Researcher: This site mixes aromatic and sulfur-containing side chains with charges and hydroxyls, so a binder has to cover greasy surface without stranding polar groups. The target is a bacterial GFA family protein, and the design is a 67-residue minibinder.

Target sequence: MSEERTGSCLCGAVKFRLKGRARAVTHCHCAMCRRWHGHVGAYTNIERGGLEMIESRGLQWYRSSDMARRGFCRECGSSLFWDGDKWDAISVTAGSLDPPTGLSSALQIFTEDKGDYYALDPNIPVRPKTT

Starting binder: GREQSERDLRRAQDLMNDIRRKGKLTEEDQREIDEIIAQLEGQGYEAMFIFQLFEDVIFRFWDELQQ

Modeller: All structures here are computed, so every effect on binding is a prediction, not a measurement. Each mutant is built on the running best and compared with it.

Researcher: What does Met48Leu/Trp62Tyr do in the binder's third helix?

Modeller: It is predicted to be harmless but no gain, so the starting design stays. Leu48 sits against target Cys28, Cys33, Tyr43 and Trp82, just as methionine does. The smaller ring at 62 trades target Arg127 for Pro125.

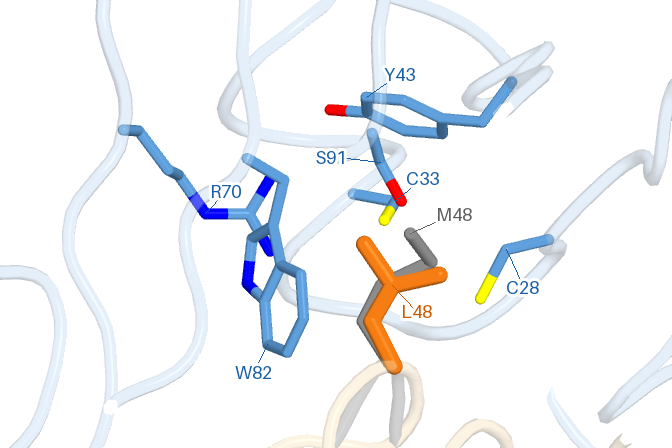
Met48Leu near target Cys28, Cys33, Tyr43 and Trp82, with the old side chain gray, the new one orange and target residues blue. Dashes in these pictures mark polar contacts in a single prediction; some don't hold up in repeat predictions, and the text doesn't count them.

Researcher: And Asp34Lys in the second helix, with Phe59Tyr in the third?

Modeller: The modelled interface deteriorates, and the pair is dropped. Tyr59 gains a hydrogen bond to target Thr26, but Lys34 loses aspartate's bond to target Thr131. Lysine cannot accept a hydrogen bond, which may contribute.

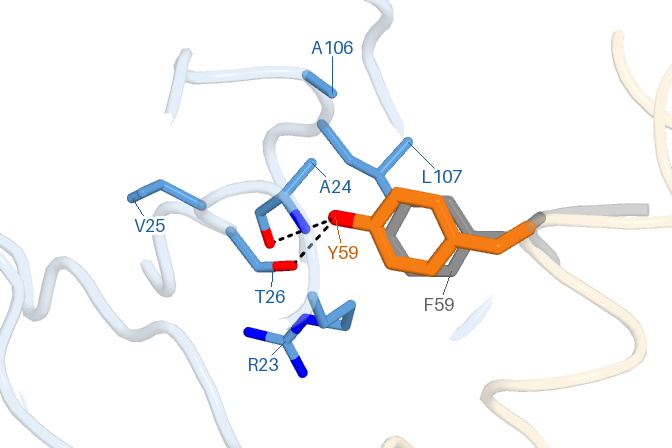
Phe59Tyr near target Arg23, Thr26 and Leu107.

Researcher: What about Glu46Phe/Met48Phe, around the start of the third helix?

Modeller: That is predicted to be severely damaging, with no reliable binding pose. In the running best, loop residue Glu46 hydrogen-bonds to target Ser64, Ser65 and Trp82 and forms a salt bridge with Arg70. Phenylalanine can do neither, and a rigid ring at 48 may also crowd its pocket.

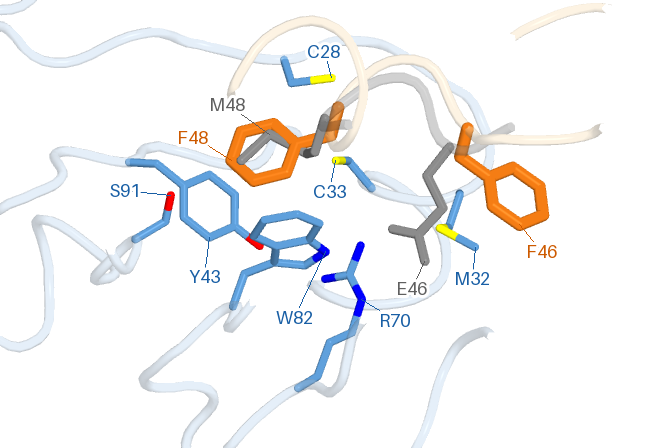
Glu46Phe/Met48Phe near target Cys28, Met32, Tyr43, Arg70 and Trp82.

Researcher: How does Ile37Thr/Gln52Arg fare?

Modeller: The modelled interface improves, making this the running best. Thr37 stays against target Lys129, reaches Phe110 and adds a hydrogen bond to Thr130. Arg52 still lies on target Trp82 and Trp87, but its longer reach replaces a hydrogen bond to Trp87 with bonds to Ser91 and the Ala89 backbone. Either swap could be responsible.

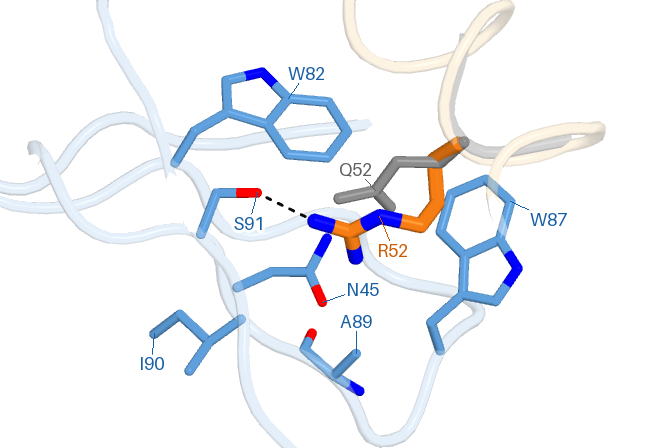
Gln52Arg near target Trp82, Trp87, Ala89 and Ser91.

Researcher: Gly44Pro/Phe49Trp, in the loop and the helix after it?

Modeller: The modelled interface deteriorates drastically, and no convincing pose emerges. Gly44 only grazes target Met67, while Phe49 nestles against target Met67, Trp82 and Trp87. Proline may forbid the loop's shape, or tryptophan may be too large.

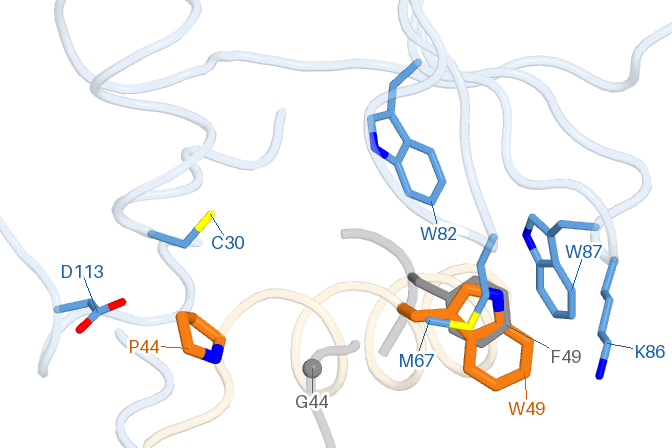
Gly44Pro/Phe49Trp near target Met67, Trp82 and Trp87.

Researcher: What happens without the hydroxyls, in Thr37Val/Tyr45Phe?

Modeller: Their removal is predicted to be tolerated, leaving the running best unchanged. Phe45 covers target Met67 as tyrosine does. Val37 keeps target Lys129 but loses Phe110 and the Thr130 hydrogen bond, so that bond seems dispensable, perhaps offset by new packing elsewhere.

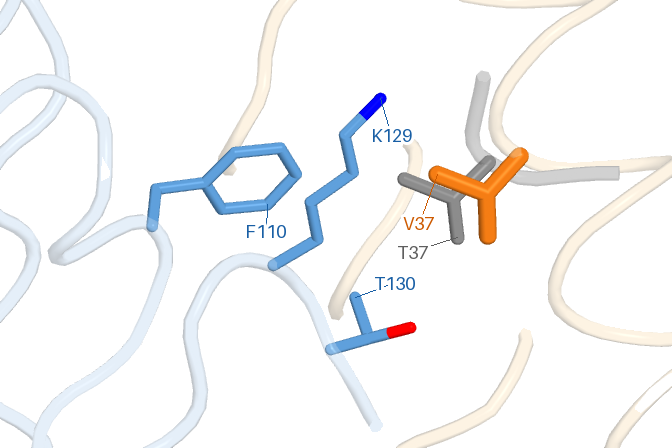
Thr37Val near target Phe110, Lys129 and Thr130.

Researcher: And Thr37Leu/Phe59Ile?

Modeller: This mutant is predicted to be very harmful. Leu37 merely brushes target Thr130 and Thr131, and binder Ile33 and Asp34 lose contacts there too. Ile59 still meets target Arg23. Isoleucine, threonine and valine all branch at the beta carbon, which may suit position 37 better than leucine's shape, though the lost ring at 59 could also matter.

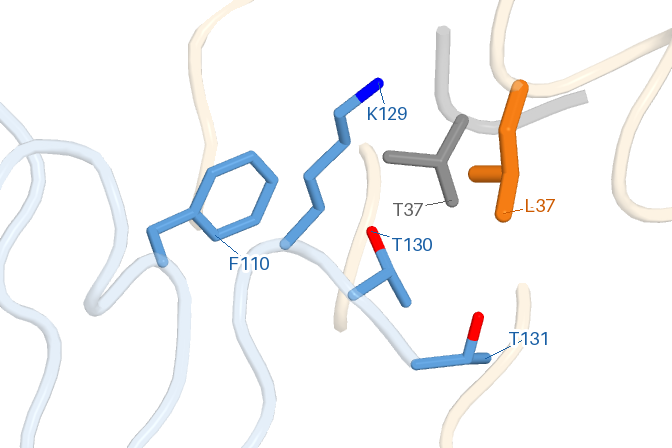
Thr37Leu near target Phe110, Lys129, Thr130 and Thr131.

Researcher: What do you see for Glu46His/Phe59Ala?

Modeller: The modelled interface deteriorates sharply, leaving no trustworthy pose. Histidine can hydrogen-bond, but lacks glutamate's negative charge for target Arg70. Alanine is probably too short to cover target Arg23 as Phe59 does.

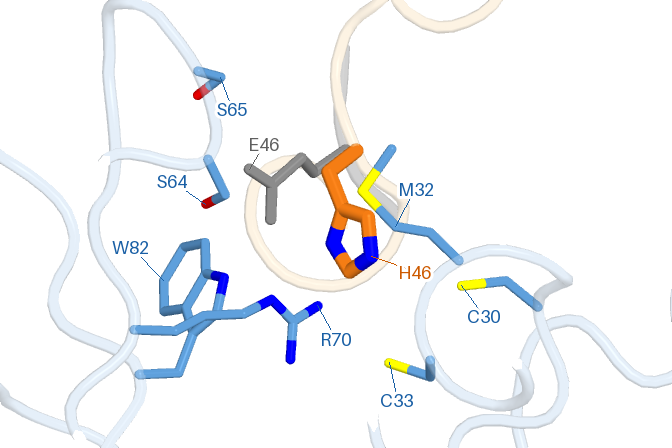
Glu46His near target Ser64, Ser65, Arg70 and Trp82.

Researcher: And replacing three acids, with Asp34Tyr/Glu46Arg/Glu55Tyr?

Modeller: That is predicted to be highly damaging, and the binder has no dependable placement. Arg46 would bring a positive charge up to target Arg70. The bulky tyrosines might also disrupt the hydrogen bonds from Asp34 to target Thr131 and from Glu55 to target Asn45.

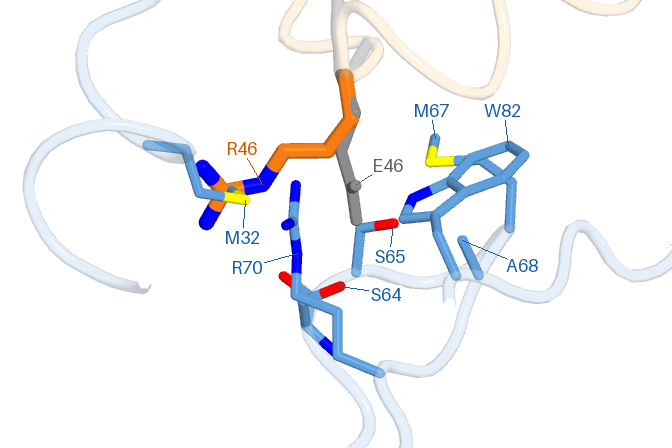
Glu46Arg, laid onto the earlier design's pose, near target Ser64, Ser65, Arg70 and Trp82.

Researcher: What if glutamine returns, in Glu41Ser/Arg52Gln?

Modeller: The modelled interface holds about level, so Glu41 and Arg52 stay. Gln52 regains its hydrogen bond to target Trp87 in place of those to Ala89 and Ser91. Ser41 gives up a salt bridge to target Lys129 and most contact with Phe110, but escapes like charges at target Glu112 and Asp113. These effects may cancel.

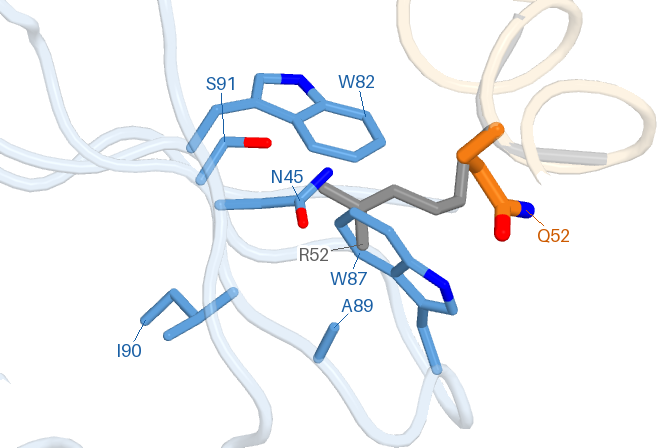
Arg52Gln near target Trp82, Trp87, Ala89 and Ser91.

Researcher: How about Glu46Pro/Ile58Val?

Modeller: The prediction is that it is harmful. Pro46 rests on target Met32, Ser65 and Met67, but glutamate's hydrogen bonds and salt bridge are gone. The shorter Val58 hardly reaches target Thr130. Packing alone seems a poor substitute for the carboxylate at 46, although valine may share the blame.

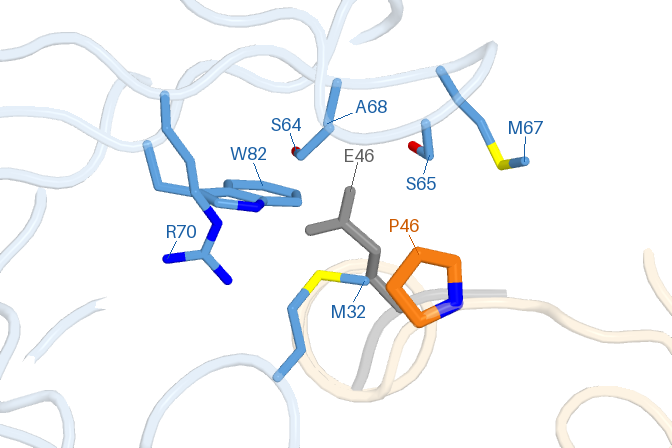
Glu46Pro near target Met32, Ser65, Met67 and Arg70.

Researcher: Phe54Leu/Glu55Asp, midway along the third helix?

Modeller: Here the modelled interface deteriorates. Leu54 keeps phenylalanine's contact with target Thr130. Asp55, one carbon shorter than glutamate, loses the hydrogen bond to target Asn45 and scarcely meets Arg23, suggesting that reach matters as well as charge.

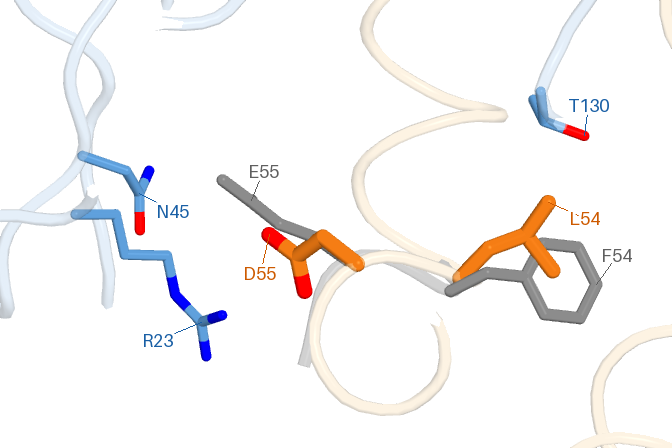
Phe54Leu/Glu55Asp near target Arg23, Asn45 and Thr130.

Researcher: What comes of Gln30Val/Asp34Ser in the second helix?

Modeller: The pair is predicted to be advantageous and joins the running best. Val30 leans on target Thr131, replacing a backbone hydrogen bond. Ser34 keeps a hydrogen bond to that threonine, though it loses aspartate's other contacts there. A small, neutral partner may suit the target's chain end, but neither swap is isolated.

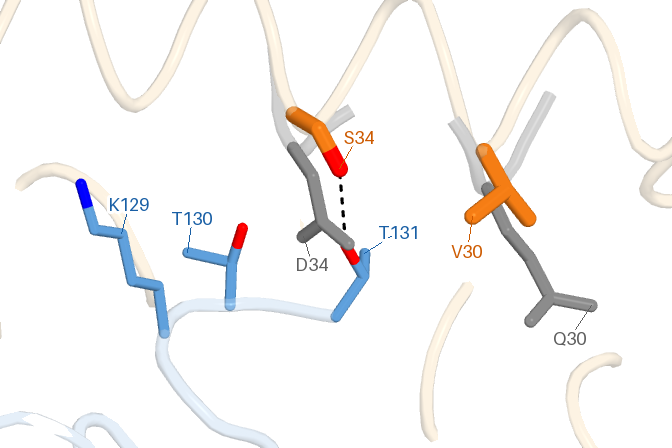
Gln30Val/Asp34Ser near target Lys129, Thr130 and Thr131.

Researcher: And Gly1Ser/Arg10Gln/Trp62Tyr?

Modeller: With these, the modelled interface improves, and all three are carried forward. Positions 1 and 10, at the binder's tip and in its first helix, have no lasting target contact before or after. Tyr62 leaves tryptophan's partners, target Arg127 and Thr131, to lie on Ala106 and Pro125 and hydrogen-bond to the Ala106 backbone. That bond may help, but Trp62Tyr brought no predicted gain alongside Met48Leu, so the credit is uncertain.

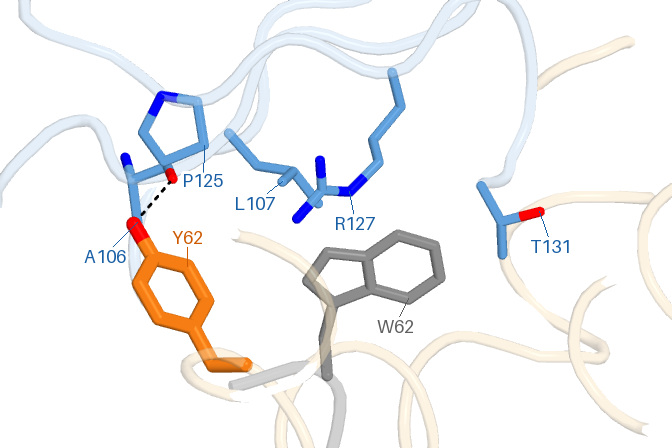
Trp62Tyr near target Ala106, Pro125, Arg127 and Thr131.

Researcher: What about Ala47Gly/Phe59Leu/Asp63Pro, all in the third helix?

Modeller: They are predicted to be damaging together and are not kept. Gly47 loses the methyl group that touches target Cys30 and Phe110, and Leu59 only skims target Arg23 and Leu107. Position 63 stays clear of the target, though proline could distort the helix.

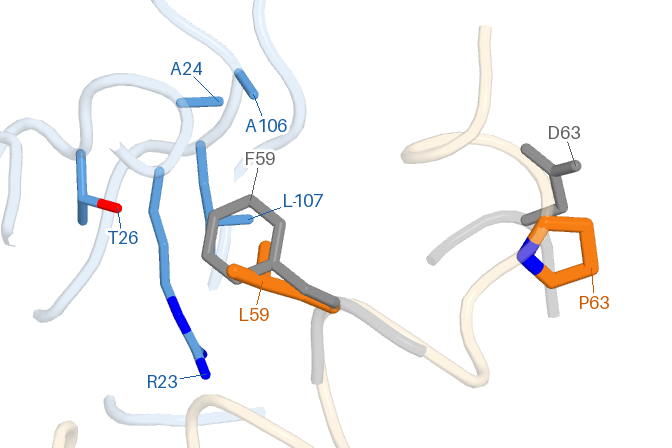
Phe59Leu/Asp63Pro near target Arg23, Thr26 and Leu107.

Researcher: And Ala47Pro/Met48Leu/Gln66Asn?

Modeller: This is predicted to be harmless, without displacing the running best. Pro47 keeps target Cys30 and Phe110, and proline often fits a helix's first turn. Leu48 again occupies methionine's pocket. Asn66, like glutamine, touches target Pro125 and hydrogen-bonds to Arg127.

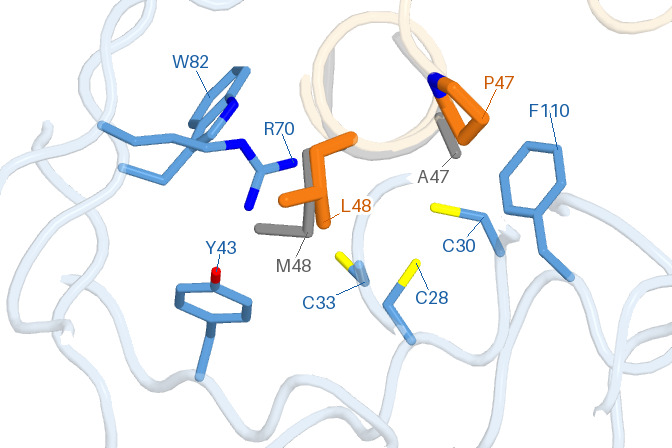
Ala47Pro/Met48Leu near target Cys28, Cys30, Tyr43, Trp82 and Phe110.

Researcher: Lys22Arg/Glu27Leu, in the first and second helices?

Modeller: The modelled interface is essentially unchanged, so neither is adopted. Old and new side chains alike make no persistent contact with the target.

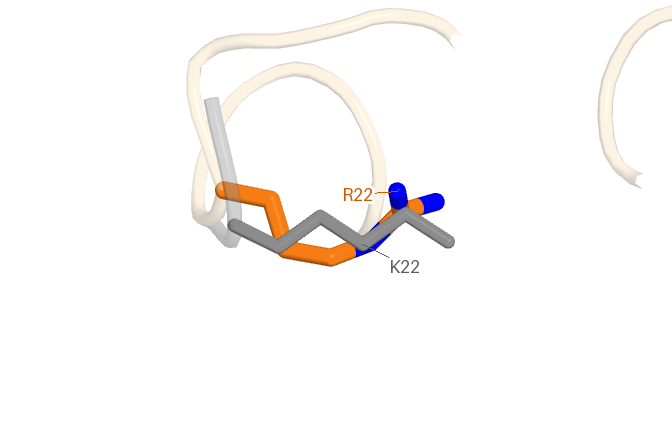
Lys22Arg, with no target residue close enough to be drawn.

Researcher: Which design is best overall?

Modeller: The one carrying Gly1Ser/Arg10Gln/Gln30Val/Asp34Ser/Ile37Thr/Gln52Arg/Trp62Tyr. Its modelled interface is confidently placed and improves greatly on the start.

Final binder: SREQSERDLQRAQDLMNDIRRKGKLTEEDVREISEITAQLEGQGYEAMFIFRLFEDVIFRFYDELQQ

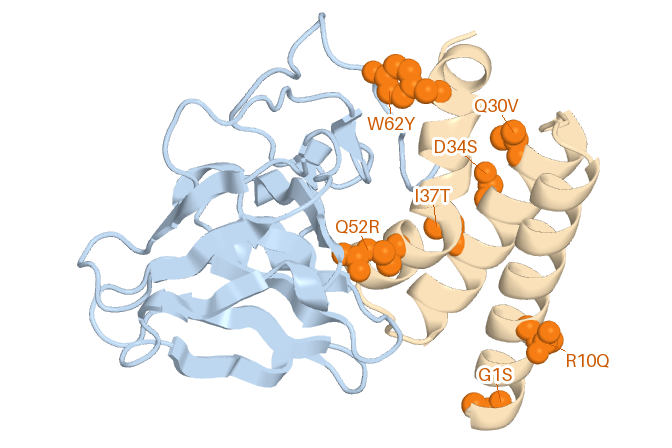
The whole final complex, with the target pale blue, the binder pale orange and side chains that differ from the start as orange spheres.

Researcher: So what does this target want from a binder?

Modeller: The predictions favor glutamate at binder position 46, facing target Ser64, Ser65, Arg70 and Trp82. Beside it, they favor a hydrophobic cluster: alanine or proline at 47, methionine or leucine at 48, and phenylalanine at 49. Phe51, never varied, covers target Thr26, Leu107 and Ile109.

Further along, they favor arginine or glutamine at 52 over the target's tryptophans, glutamate at 55 reaching target Arg23 and Asn45, phenylalanine at 59, and possibly tyrosine at 62. Against the target's tail, they favor a small hydrogen-bonding residue at 34 and a beta-branched one at 37.

They argue against replacing Glu46 or Phe59, shortening Glu55, putting larger rings at 48 or 49, and placing long or bulky side chains at 34. Because the swaps come in groups, each of these preferences is an inference.